# Fitting a minibinder to a Sphingobium STAS/SEC14 protein

An arginine projects from a helix in a STAS/SEC14 domain-containing protein from Sphingobium, our target. Its charged tip can pair with an acid, while its long stem can rest against something greasy. Around it lie another arginine, several hydrophobic side chains and a few polar loops.

The target sequence is: MRGSYTIEAEPAHDLIRMTLTGFFDIETIRAFGAARYPVIARLGCARNQHIVLCDISGCSLQSQEAVAAFQQVLGEGDIKSRKLAVVTGSSLAWIQARRILNRDELACFDTEPEAMQWLLAPSGQTAESQVRA

The starting 94-residue minibinder is: RKDDEEKMTRKELELVIKEILKIMEIYGAEVEVDDDEPKEPKNDGINEVIGNYYFKYEDKDQGLIFIIKIKIYYDKDEDVYYLELDVYTEEFKN

Predicted starting complex, target first:
Amino acid sequence: MRGSYTIEAEPAHDLIRMTLTGFFDIETIRAFGAARYPVIARLGCARNQHIVLCDISGCSLQSQEAVAAFQQVLGEGDIKSRKLAVVTGSSLAWIQARRILNRDELACFDTEPEAMQWLLAPSGQTAESQVRA
Amino acid sequence: RKDDEEKMTRKELELVIKEILKIMEIYGAEVEVDDDEPKEPKNDGINEVIGNYYFKYEDKDQGLIFIIKIKIYYDKDEDVYYLELDVYTEEFKN
Repeated sequence: MRGSYTIEAEPAHDLIRMTLTGFFDIETIRAFGAARYPVIARLGCARNQHIVLCDISGCSLQSQEAVAAFQQVLGEGDIKSRKLAVVTGSSLAWIQARRILNRDELACFDTEPEAMQWLLAPSGQTAESQVRA
Repeated sequence: RKDDEEKMTRKELELVIKEILKIMEIYGAEVEVDDDEPKEPKNDGINEVIGNYYFKYEDKDQGLIFIIKIKIYYDKDEDVYYLELDVYTEEFKN
């Protein structure tokens, strides 16, 4: 399945909802990276105060080249969400995501409702039982 | 760290192995073990390959064959496991 993404703003929670599916080539990864900024801007919150729900449950595992491209795209600025939840039932996908993402509050969940519960909880509360740290 | 390597505890390794078996059941993937690879950890002063998994499946919509290779290494000096994951495609449309 060819790589595809959606990015939506949910201003009520300063939330960016991302859904990624399929197997990504470099061109699509770069487009995804660029597409994030105007959507984040629509939230109207201060920089780094947004939260992200990133559903990758529909993704294939990504190539070494794709992982490197995601690292480059997602690491280029200082903009980091204050919390990011990854939704996937795959330990391999979570391992790839951990190599791509770097932030203080990063966690993985099998389901969206669990991810949302964690994202909306006060800081300092962990989901260690659901996170493969 | 390395582009395609990830350090794992033994607990994380067990979850990865469980997932590999689950993926093979879902996709009907072919499992190949490299006959030249060790079956158990060996202490040779460098990383030791302890698992080698290979499976592939077709994506007819894109005309692609997906190939997934997973190698698991044991580092005796750090007493940790490493996962190397390579995913690539081949075309079958001309």

All structures and outcomes here are computed, so they predict binding without measuring it. A script chooses substitutions in the binder, and each mutant is compared with the reference, the best design up to that point.

## The binder's helix and sheet

The first mutant combines K7I and E19V. Binder Lys7, on strand 1, only grazes target Arg98. Binder Glu19, on helix 1, lies against target Ser90, Ser91 and Leu92, hydrogen bonding to Ser90 and to the backbone of the other two. The mutant scores far below the reference, and no reliable bound structure emerges. Valine's side chain cannot make those hydrogen bonds, a plausible cause, though K7I may contribute.

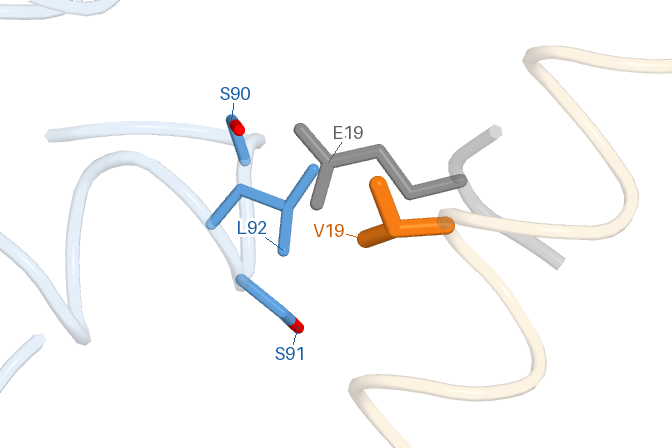
E19V beside target Ser90, Ser91 and Leu92, with the old side chain in gray, the new one in orange and target residues in blue. These views use one predicted model apiece and draw its polar contacts as dashes; the description keeps to bonds found in a majority of the models.

V16S and L83F change binder Val16, a helix residue touching target Leu92, and Leu83, a strand 5 residue touching target Ile95. This mutant is expected to be a much weaker binder, and its position on the target is uncertain. Serine may give up hydrophobic contact, or phenylalanine may crowd its neighbors.

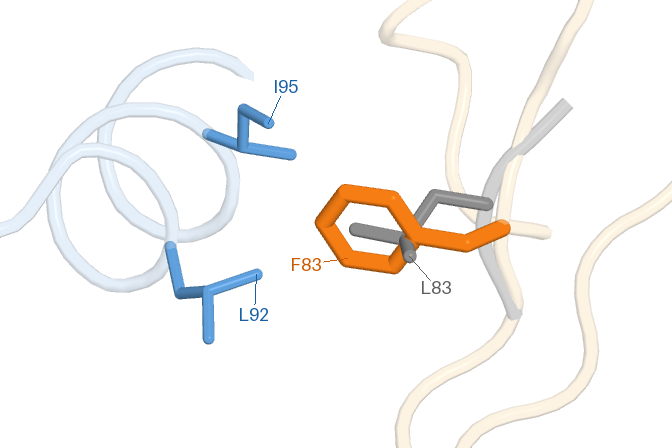
L83F near target Leu92 and Ile95, with the mutant laid onto the reference pose.

Next come F66Y and L85Q in the binder's sheet. Phe66 rests on target Phe23, and Leu85 on target Leu61 and Gln96. The result falls far below the reference, again without a trustworthy pose. Both substitutions put polar groups into largely hydrophobic contacts, which could be costly, but their effects cannot be separated.

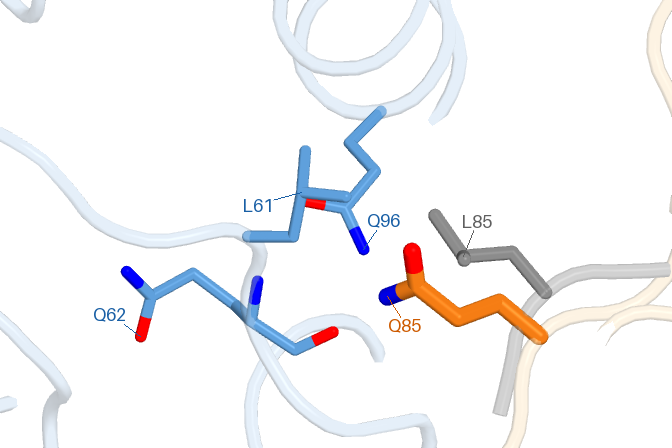
L85Q near target Leu61, Gln62 and Gln96, with the mutant superimposed on the reference pose.

## The glutamates facing Arg98 and Ser90

E6R and E19R reverse two charges. Binder Glu6, on strand 1, forms a salt bridge with target Arg98 and touches Ile95 and Arg99, while Glu19 holds the target's Ser90 to Leu92 stretch. A weaker binder is expected. The pose shifts, leaving binder Arg6 against the like-charged target Arg98 and pairing binder Arg19 with target Asp110. Binder Glu12 also loses its bridge to Arg98. The new ion pair apparently does not make up for what is lost.

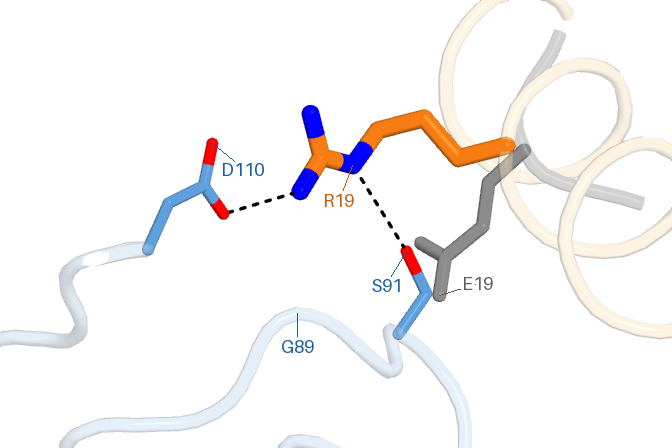
E19R with target Gly89, Ser91 and Asp110, the old binder laid onto the new pose.

E6K and E12Y replace both binder glutamates that bridge to target Arg98, one from strand 1 and one from helix 1. The mutant scores level with the reference and is not kept. Binder Lys6 hardly reaches Arg98, and Tyr12 finds no stable partner. The binder shifts, however, adding hydrogen bonds from its Leu83 backbone to target Arg99 and from its Asp86 to the target Gln64 backbone. These may compensate, so the salt bridges look replaceable.

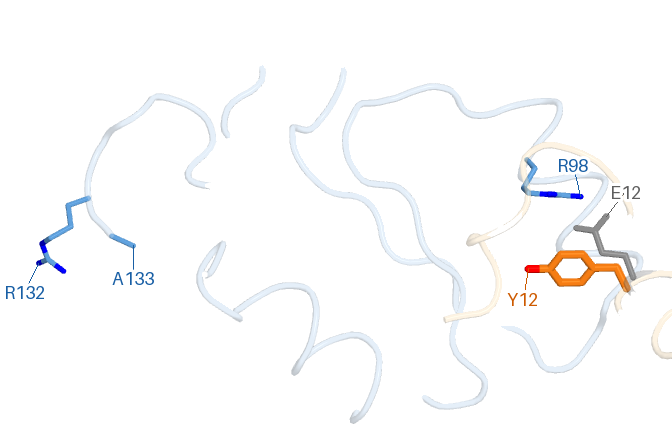
E12Y with target Arg98, Arg132 and Ala133.

E19Q, on its own, swaps the acid that hydrogen bonds to target Ser90 and the adjoining backbone for an amide of similar size. It scores below the reference. Binder Gln19 keeps the bonds to the backbone of target Ser91 and Leu92, but loses the one to Ser90 and the packing against Leu92. This suggests the carboxylate itself matters: a charged acceptor suits a serine hydroxyl and backbone NH groups better than a neutral amide does.

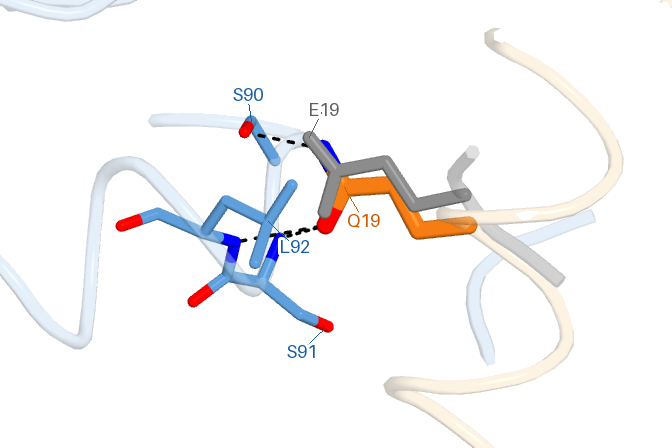
E19Q against target Ser90, Ser91 and Leu92.

## Strands 4 and 5 and the neighboring helix

V87L and T89E both fall on binder strand 5. Val87 sits against target Phe23, Leu61 and Gln62, and Thr89 also touches Phe23. The mutant is expected to be a weaker binder. Leu87 keeps those contacts and adds target Ser63, Glu89 still meets Phe23, and binder Glu6 slips off target Arg99. An acid beside an aromatic ring may be unwelcome, or the strand may prefer its original beta-branched residues.

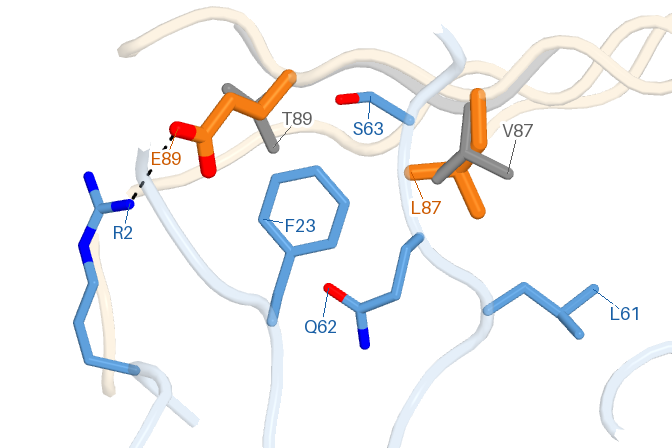
V87L and T89E among target Arg2, Phe23, Leu61, Gln62 and Ser63.

I70L rearranges the branching of a strand 4 side chain that touches target Leu92. The score is essentially unchanged, and the reference stays. Binder Leu70 makes no lasting contact, but binder Leu85 picks up target Leu92 while releasing Gln96. One hydrophobic residue seems to cover for another.

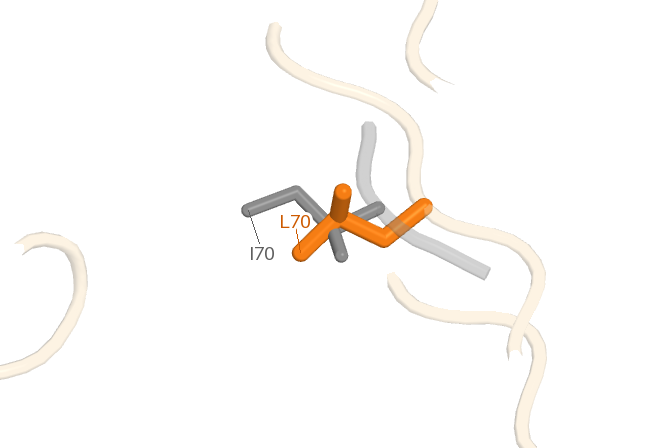
I70L, with the old binder laid onto the new pose and no target residue close enough to draw.

E12K puts a positive charge where binder Glu12 pairs with target Arg98. This mutant lands below the reference. Lys12 touches target Ala133 instead, and binder Glu6 loses contact with target Arg99. Since Tyr12 was tolerated alongside E6K, the missing bridge may not be the whole explanation. Lysine could also be repelled by the arginine, and this time no new hydrogen bonds appear to compensate.

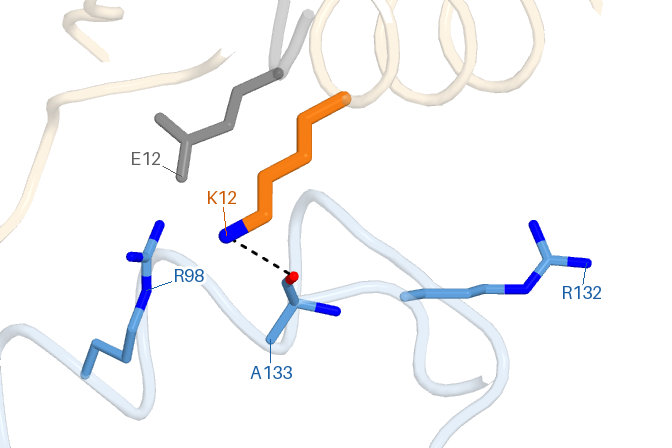
E12K near target Arg98, Arg132 and Ala133.

T9N changes a binder loop residue with no steady target contact, and L83I changes the leucine resting on target Ile95. The pair scores above the reference and takes its place. Asn9 remains away from the target, and Ile83 still touches Ile95. Elsewhere, binder Leu85 gains target Leu92, and the binder's Val87 backbone hydrogen bonds to target Gln64. Isoleucine favors strands and may settle this one into a better position, although an indirect effect of T9N is also possible.

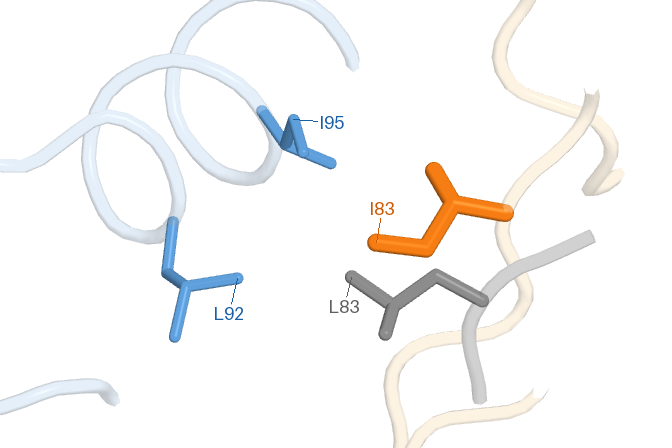
L83I beside target Leu92 and Ile95.

On this new reference, L15M alters a helix residue that just brushes target Ser91. It scores about the same and is dropped. Binder Met15 is equally peripheral, which probably explains the indifference, even though the binder's Asp4 backbone gains a hydrogen bond to target Arg99.

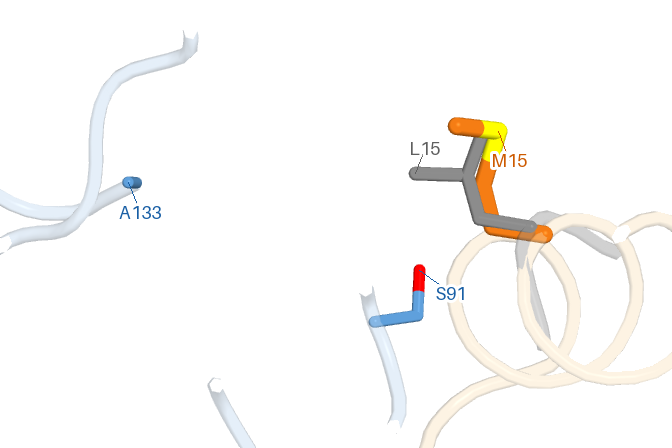
L15M near target Ser91 and Ala133.

## The loop at the target's N terminus

Q62L replaces the binder's Gln62, a loop residue that touches target Met1 and hydrogen bonds to its backbone. The mutant is expected to be a stronger binder and becomes the reference. Leu62 gives up the hydrogen bond but spreads across target Met1, Arg2 and Phe23. Covering these greasy surfaces is probably worth more than a polar bond that water could supply just as well.

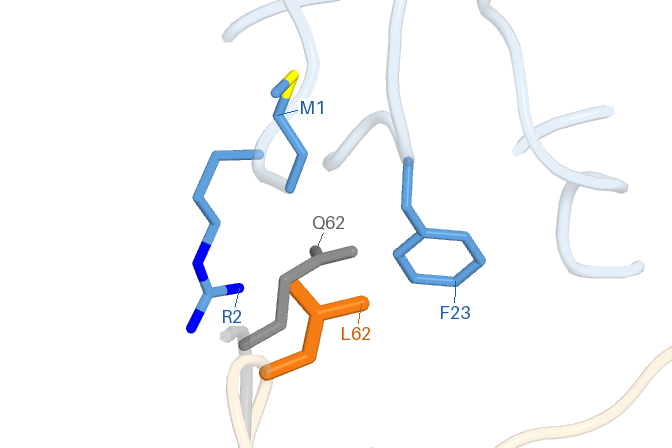
Q62L against target Met1, Arg2 and Phe23.

K7R and L62H follow. In the current reference, the binder's Lys7 backbone hydrogen bonds to target Arg98, and Leu62 covers the patch just described. The mutant scores far below the reference. Binder Arg7 scarcely meets Arg98, His62 retains only target Met1, and binder Asp86 and Val87 lose their hydrogen bonds to target Gln64. That fits a hydrophobic preference at binder position 62, but K7R may share the blame.

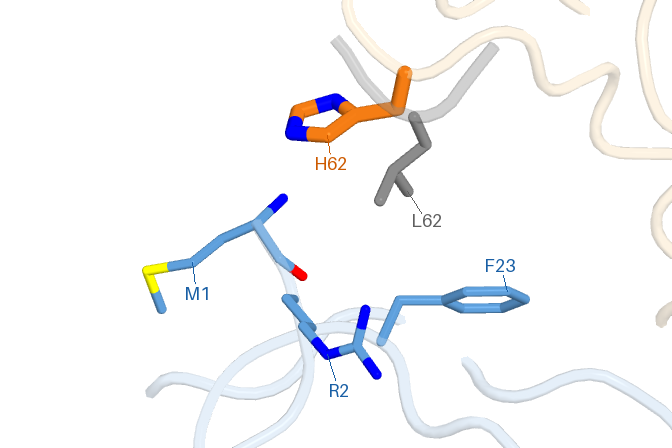
L62H with target Met1, Arg2 and Phe23.

## Strand 1 and the contacts on either side

E6V comes paired with K69Y. Binder Glu6 now lies against target Ile95, Arg98 and Arg99 without a salt bridge, while Lys69, on strand 4, has no regular target contact. A stronger binder is expected, and both substitutions carry forward. Val6 keeps the same partners, Tyr69 stays clear of the target, and binder Met8 gains target Ile95. Valine may suit the isoleucine and the arginine stems better than an unpaired acid does, though Tyr69 could be helping by steadying the sheet.

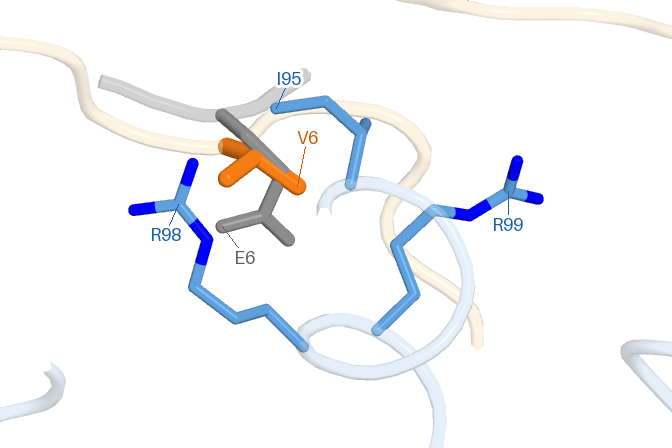
E6V against target Ile95, Arg98 and Arg99.

E12D shortens the binder acid paired with target Arg98, and F66E replaces the ring lying on target Phe23. Together they score far below the reference. Asp12 no longer holds the target, and although Glu66 still touches Phe23, it brings a charge to a hydrophobic surface. Binder Val6 also loses Arg98, and the Val87 backbone loses a hydrogen bond to target Gln64. Either substitution could be responsible.

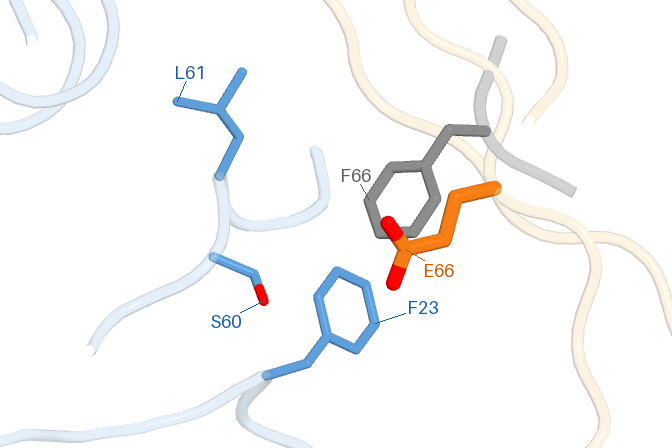
F66E near target Phe23, Ser60 and Leu61.

M8F puts a ring in place of the strand 1 methionine touching target Ile95. Predicted binding is about unchanged, so Met8 stays. Phe8 makes only glancing contact, and the pose shifts. Binder Glu5 takes over the salt bridge to target Arg99 from Asp4, the Asp3 backbone replaces that of Lys7 at target Arg98, and binder Val6 trades Arg99 for target Trp94. These exchanges appear to cancel out.

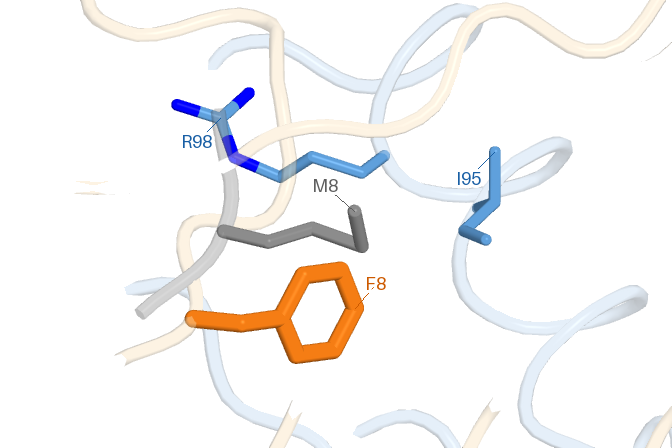
M8F beside target Ile95 and Arg98.

E12D and E19N shorten both the binder side chain that bridges to target Arg98 and the one bonded to the target's Ser90 to Leu92 stretch. This mutant is expected to be a much weaker binder. Asp12 again lacks a steady partner, and Asn19 merely touches target Ser91, its hydrogen bonds gone. Both probably fall short of their partners, and asparagine also lacks the charge.

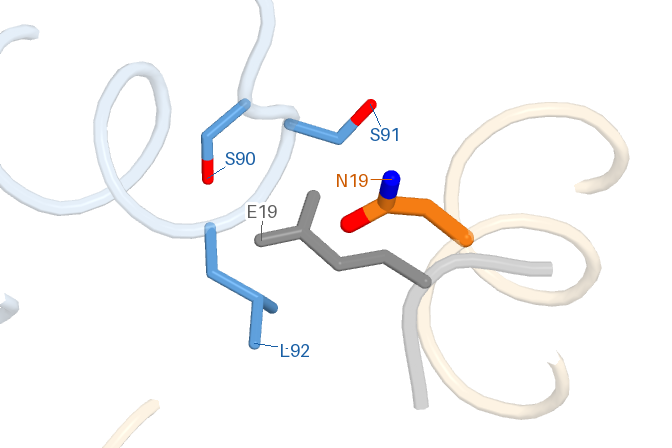
E19N with target Ser90, Ser91 and Leu92.

## The whole interface

The best design is the E6V and K69Y mutant, which also carries T9N, L83I and Q62L. It scores far above the starting design, and its interface is predicted with confidence.

Its sequence is: RKDDEVKMNRKELELVIKEILKIMEIYGAEVEVDDDEPKEPKNDGINEVIGNYYFKYEDKDLGLIFIIYIKIYYDKDEDVYYIELDVYTEEFKN

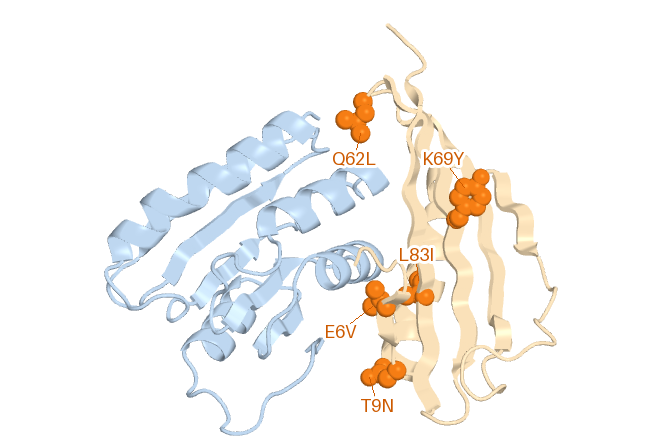
The final complex, with the target in pale blue, the binder in pale orange and side chains that differ from the start as orange spheres.

The predictions favor glutamate at binder position 19, where it can reach target Ser90 and the backbone of Ser91 and Leu92. Every mutant that replaces it scores lower, including the lone change to glutamine.

They also favor hydrophobic cover on two patches. Binder Leu62, Leu64, Phe66 and Thr89 surround target Phe23, with leucine at 62 the one gain traced to a single substitution. Binder Val6, Met8, Ile70, Ile83 and Leu85 cover target Leu92 and Ile95. Between the patches, binder Asp86 and the Val87 backbone hydrogen bond to target Gln64, and Val87 packs against target Leu61.

Around the target's arginines, the modelled preferences are looser. Binder Glu12 pairs with Arg98 and Asp4 with Arg99, but these bridges can be traded for other contacts, and position 6 needs no acid. The predictions argue against lysine at binder position 12 and against shortening or neutralizing Glu19. More tentatively, since these changes come only in pairs, they disfavor aspartate at 12, a bulky ring at 83, and more polar side chains at 16, 62, 66, 85 and 89.